The target was an ArnR1-like winged helix-turn-helix domain-containing protein from a Candidatus Bathyarchaeota archaeon.

Target sequence: MRCFEENAGRVKTLRKHKRCCLKIMADILSVLTTRKNVRKTHIMYGANLSYTLLNRYLDEALNANLIRQNHDGYYKITSKGISFLNTYDSYIKKKEQVKEKIMEMNNKKSELQHLLSPQDI

Starting nanobody, numbered sequentially along the chain: QVQLVETGGGLVQAGGSLRLSCAASGNNFYVAKMGWYRQAPGKQRELVAAIALMGITKYADSVQGRFTISRDNAKNAVYLQMNSLTPEDTAVYFCNAFVVFDDPDDRLEDYWGQGTQVTVSS

All structures and effects described here were derived from computational predictions, and none was measured.

## Step 1: Tyr30, Lys33 and Phe98

The nanobody received tyrosine 30 to threonine and lysine 33 to glutamine in CDR1, with phenylalanine 98 to isoleucine in CDR3. This variant was predicted to bind less strongly than the parent sequence, the best design so far, and was discarded. Two aromatic rings and a positive charge were gone, but neither molecule could be placed reliably on the target, so no contact explained the loss.

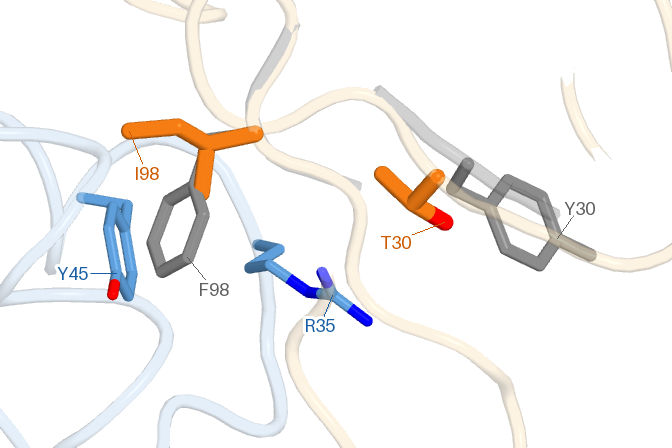
Tyrosine 30 to threonine and phenylalanine 98 to isoleucine with target Arg35 and Tyr45, the old binder overlaid on the new pose (old side chains gray, new ones orange, target blue). Here and below, any dashes link polar atoms that lie close in one sampled model; a bond that most other predictions lack is treated as absent in the text.

## Step 2: Pro104 and Asp106

Predicted affinity after proline 104 to phenylalanine and aspartate 106 to valine was reduced. These edits made CDR3 greasier and removed a proline's backbone constraint. The binding position remained uncertain, leaving the cause unknown.

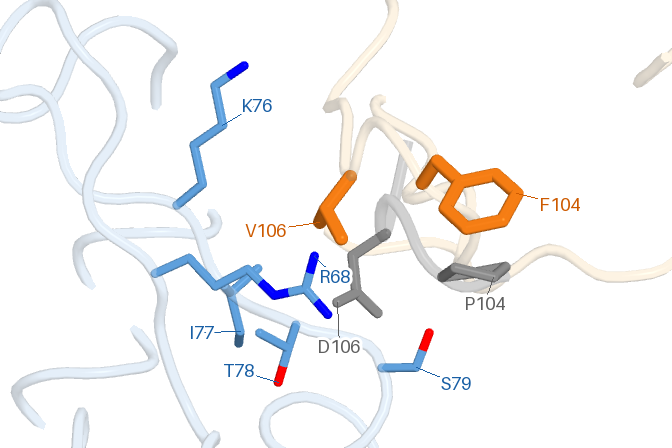
Proline 104 to phenylalanine and aspartate 106 to valine, with target Arg68, Lys76 and Ser79.

## Step 3: Phe101, Pro104 and Arg107

The model suggested that phenylalanine 101 to lysine, proline 104 to valine and arginine 107 to lysine left affinity lower than before. CDR3 had traded a ring for a charge and again lost its proline, but there were no dependable contacts to compare.

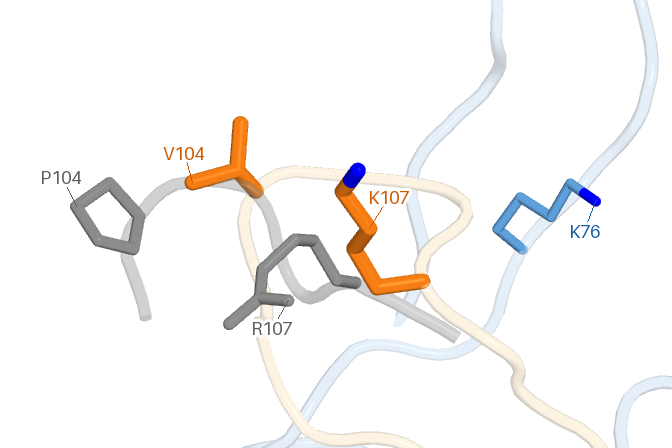
Proline 104 to valine and arginine 107 to lysine, with target Lys76.

## Step 4: Leu53, Phe98 and Pro104

The variant with leucine 53 to valine, phenylalanine 98 to glutamine and proline 104 to arginine was expected to lose affinity. The first edit shortened a CDR2 side chain, and the others made CDR3 more polar. No clear binding arrangement emerged.

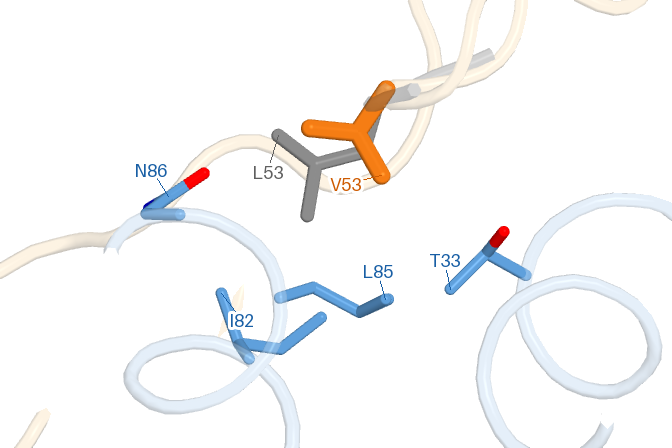
Leucine 53 to valine, with target Thr33, Ile82, Leu85 and Asn86.

## Step 5: Tyr30 and Asp105

Edited by tyrosine 30 to phenylalanine and aspartate 105 to tryptophan, the nanobody was predicted to bind less strongly. With the interface unresolved, the loss of a hydroxyl could not be weighed against the exchange of an acid for a bulky ring.

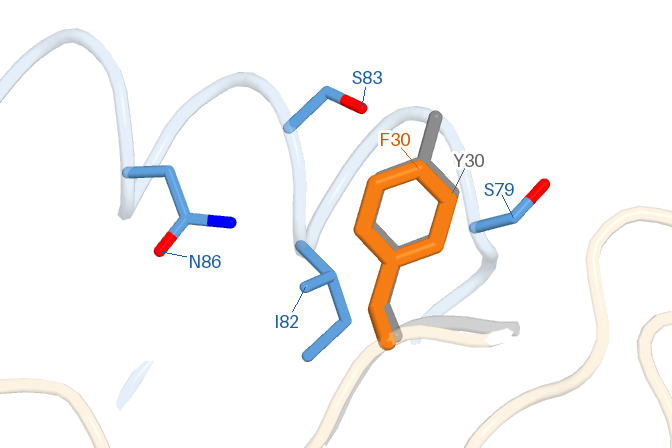
Tyrosine 30 to phenylalanine, with target Ser79, Ile82, Ser83 and Asn86.

## Step 6: Phe101, Asp102 and Asp105

The binder with phenylalanine 101 to tyrosine, aspartate 102 to serine and aspartate 105 to asparagine roughly matched the parent sequence in predicted affinity. CDR3 seemed to tolerate losing these two negative charges, although its placement stayed doubtful. The edits were not kept.

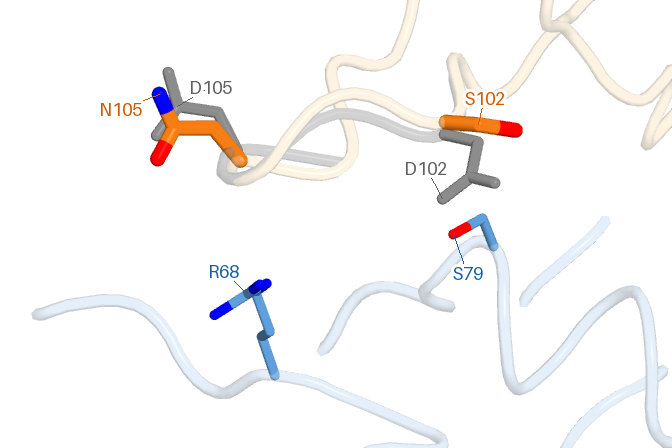
Aspartate 102 to serine and aspartate 105 to asparagine, with target Arg68 and Ser79.

## Step 7: Tyr30 and Phe98

With tyrosine 30 to alanine and phenylalanine 98 to glutamate, modelled binding was weaker than for the parent sequence. Every variant lacking Phe98 had fared worse, hinting that its ring was useful, but each carried other edits and none had a trustworthy interface.

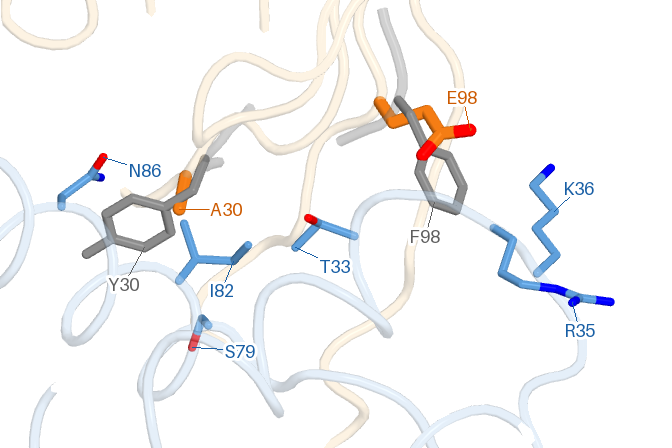
Tyrosine 30 to alanine and phenylalanine 98 to glutamate, with target Thr33, Lys36, Ser79 and Ile82.

## Step 8: Pro104 and Leu108

After proline 104 to asparagine and leucine 108 to tyrosine, computed affinity fell. Contacts were again too uncertain to explain why. Four different replacements of Pro104 had now accompanied a loss, suggesting that its rigidity might help shape CDR3, though it was never edited alone.

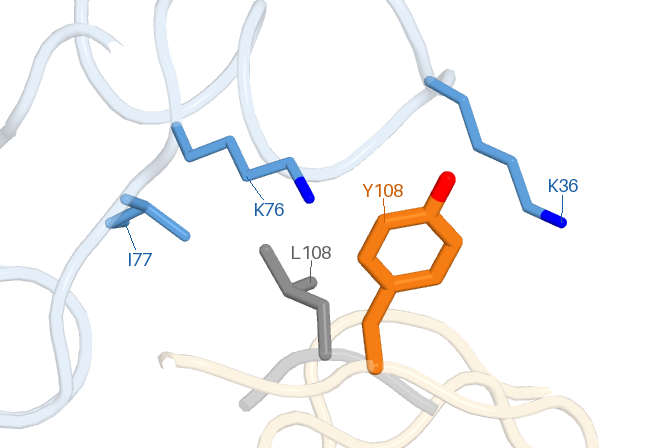
Leucine 108 to tyrosine, with target Lys36, Lys76 and Ile77.

## Step 9: Lys33 and Leu53

The model indicated that lysine 33 to threonine and leucine 53 to methionine lowered affinity. CDR1 lost a charge and CDR2 gained a more flexible side chain, but the nanobody still had no well-defined seat on the target.

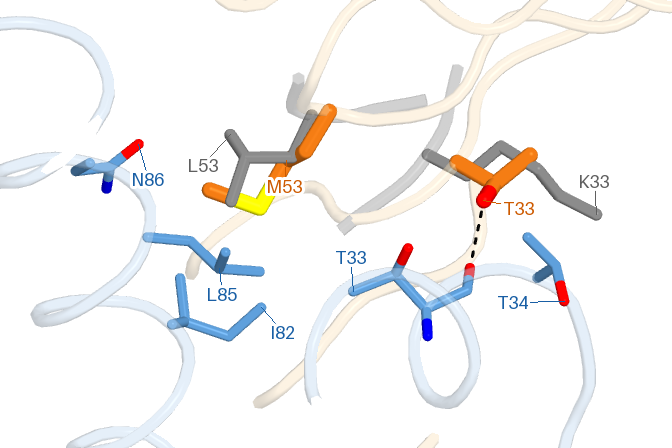
Lysine 33 to threonine and leucine 53 to methionine, with target Thr33, Thr34, Ile82 and Leu85.

## Step 10: Tyr30 and Leu53

The variant with tyrosine 30 to serine and leucine 53 to serine was expected to keep about the same affinity. Contacts could now be assigned: binder Ser30 rested against target Ile82, and binder Ser53 against target Leu85, both on one helix. These small side chains probably buried little surface, and the starting nanobody remained the parent sequence.

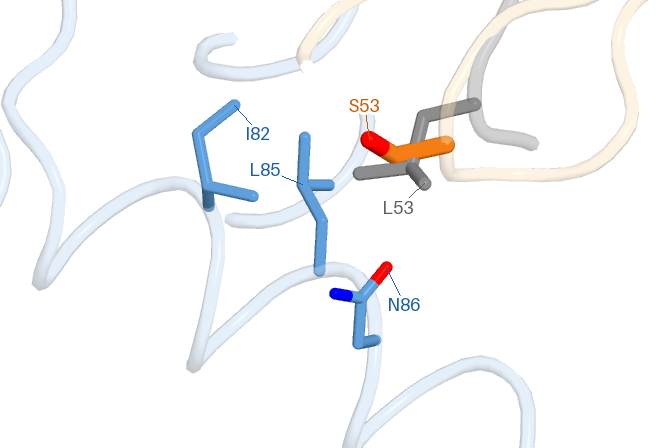
Leucine 53 to serine, with target Ile82, Leu85 and Asn86.

## Step 11: Asp102 and Leu108

With aspartate 102 to glutamine and leucine 108 to glutamine, both in CDR3, the nanobody was predicted to bind far more strongly. Where the parent sequence had offered no reliable contacts, binder Gln108 lay against target Lys76 and hydrogen-bonded to the backbone of Ile77, both in a strand. Its own backbone bonded to target Lys36. Binder Gln102 only grazed target Ser79.

A glutamine amide can pair with exposed backbone, as a leucine side chain cannot, so Gln108 plausibly anchored the loop. The edits were not tested separately, however, and both entered the new parent sequence.

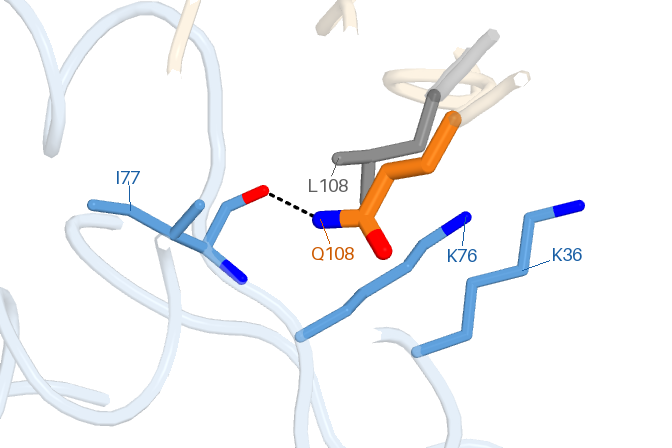
Leucine 108 to glutamine, with target Lys36, Lys76 and Ile77.

## Step 12: Tyr30, Pro104 and Glu109

Predicted affinity after tyrosine 30 to arginine, proline 104 to aspartate and glutamate 109 to glycine was greatly reduced. Binder Tyr30 had lain against target Ser79 and Ile82 and hydrogen-bonded to Ser83. Arginine still touched Ile82 and bonded to both serines. The backbone of binder Pro104 had bonded to target Arg68, whereas aspartate made no lasting contact. Position 109 merely brushed target Lys36 either way.

Binder Asp105 and Asp106 gained salt bridges to target Arg68 and Lys76, respectively, but binder Lys33 and Phe98 lost packing, and Leu53 shifted from target Ile82 to Asn86. Removing a proline while adding a glycine may have loosened CDR3 more than the new bridges could offset. The edits were dropped.

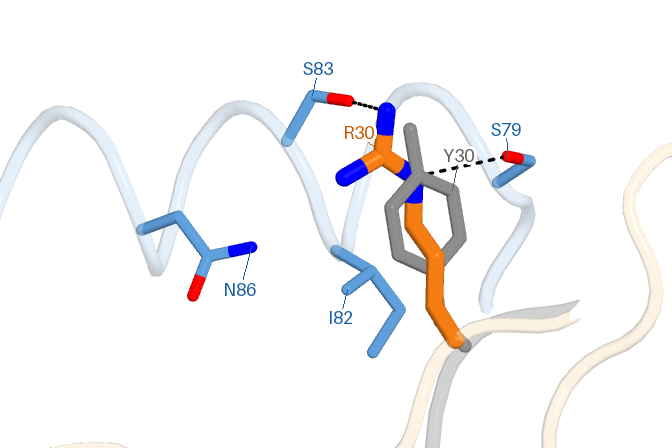
Tyrosine 30 to arginine, with target Ser79, Ile82, Ser83 and Asn86.

## Step 13: Tyr30 and Leu53

The model suggested that tyrosine 30 to asparagine and leucine 53 to tyrosine left affinity lower. Binder Tyr53 kept the leucine's contacts with target Ile82 and Leu85 and added Thr33 and Asn86. Binder Asn30, however, retained only target Ile82, giving up Ser79 and the bond to Ser83, while binder Val100 lost its hold on Ile82. The shorter residue at position 30 may have cost more than the new ring supplied. Neither edit was kept.

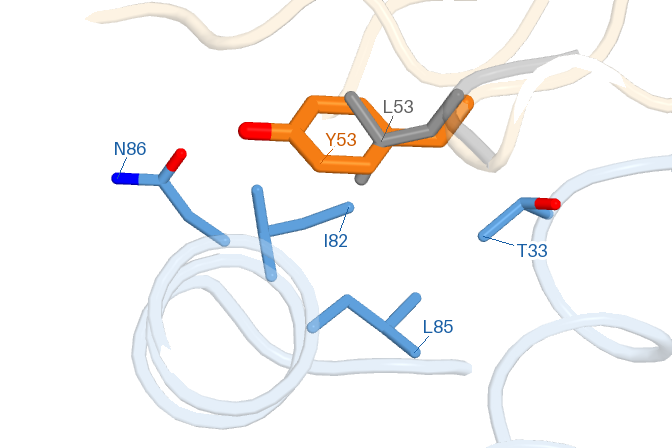
Leucine 53 to tyrosine, with target Thr33, Ile82, Leu85 and Asn86.

## Step 14: Lys33 and Met54

The variant with lysine 33 to leucine and methionine 54 to arginine was expected to gain affinity. In CDR2, Met54 had touched target Leu85, Tyr88 and Asp89. Arginine lay against Ser30 and Leu85 and formed a salt bridge with Asp89, a sensible fit for a long nonpolar stem with a charged tip. Binder Leu33 kept the lysine's packing against target Thr34 but lost the hydrogen bond to its backbone.

Elsewhere, binder Ala52 met target Thr34 and binder Asp110 formed a salt bridge with target Lys36, while binder Leu53 loosened from the helix and Phe98 left target Thr33. The new charge pairs may have outweighed these losses. Both edits were carried forward.

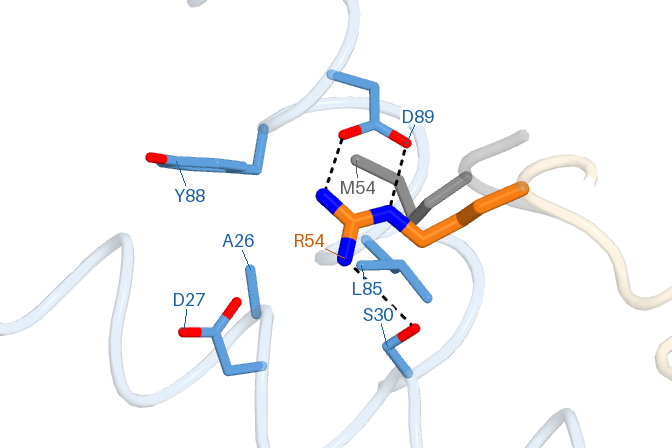
Methionine 54 to arginine, with target Ser30, Leu85, Tyr88 and Asp89.

## Step 15: Leu53, Ile56 and Lys58

Edited in CDR2 by leucine 53 to tyrosine, isoleucine 56 to glutamate and lysine 58 to asparagine, the nanobody was predicted to bind more strongly. Leu53 had only skimmed the target. Tyrosine settled against target Thr33, Ile82 and Asn86, hydrogen-bonding to Asn86 and, through its backbone, to Thr33. Position 56 stayed at the fringe near target Thr34, position 58 made no steady contact, and binder Arg54 lost its packing against target Ser30.

The contacts pointed to Tyr53, although it was not isolated. The same edit had accompanied a loss in step 13, where Tyr30 was replaced and the parent sequence differed. Here all three edits were kept.

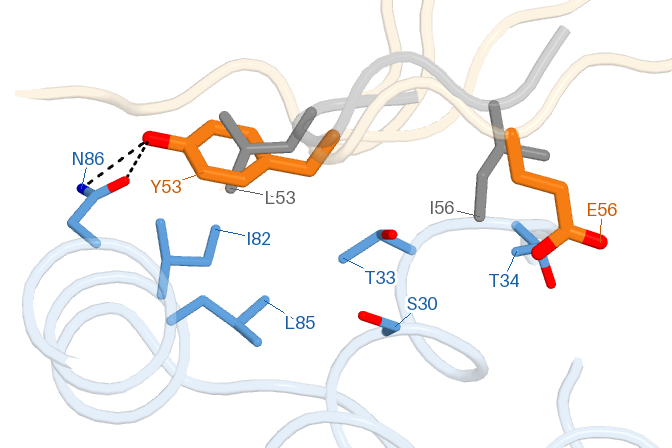
Leucine 53 to tyrosine and isoleucine 56 to glutamate, with target Thr33, Thr34, Ile82 and Asn86.

## The resulting design

The best design combined the edits of steps 11, 14 and 15. It was predicted to bind far more strongly than the starting nanobody, with moderate confidence in its interface.

Final sequence: QVQLVETGGGLVQAGGSLRLSCAASGNNFYVALMGWYRQAPGKQRELVAAIAYRGETNYADSVQGRFTISRDNAKNAVYLQMNSLTPEDTAVYFCNAFVVFQDPDDRQEDYWGQGTQVTVSS

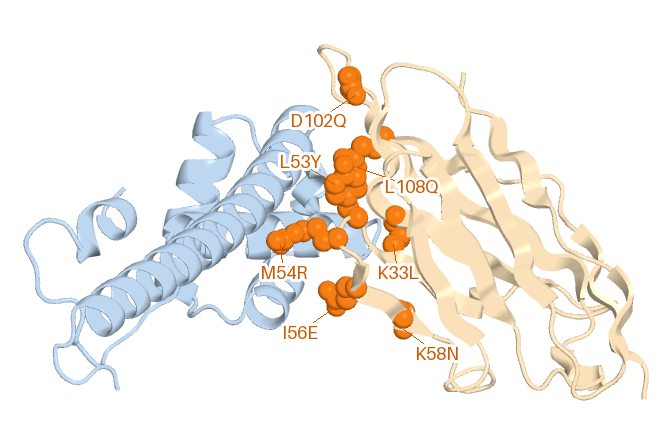
The final complex, with the target pale blue, the binder pale orange and side chains differing from the start as orange spheres.

## What the target wanted

The predictions favored covering the target's helical surface around Thr33, Thr34, Ile82 and Leu85 with side chains that could both pack and make polar bonds. Tyrosines at binder positions 30 and 53 did so, reaching target Ser83 and Asn86, while a long basic residue at 54 paired with target Asp89. Nonpolar Ala32, Leu33, Ala52, Phe98 and Val100 on the binder supplied further packing.

In CDR3, they favored an amide at 108 for the backbone of target Ile77, and acids at 106 and 110 for target Arg68 and Lys36. Binder Asp106 also bonded to target Ser79, and binder Asn96 to target Lys36. Replacing binder Pro104 or Phe98 always accompanied weaker predicted binding, and no variant lacking Tyr30 improved. Such edits seemed best avoided, although none was tested alone.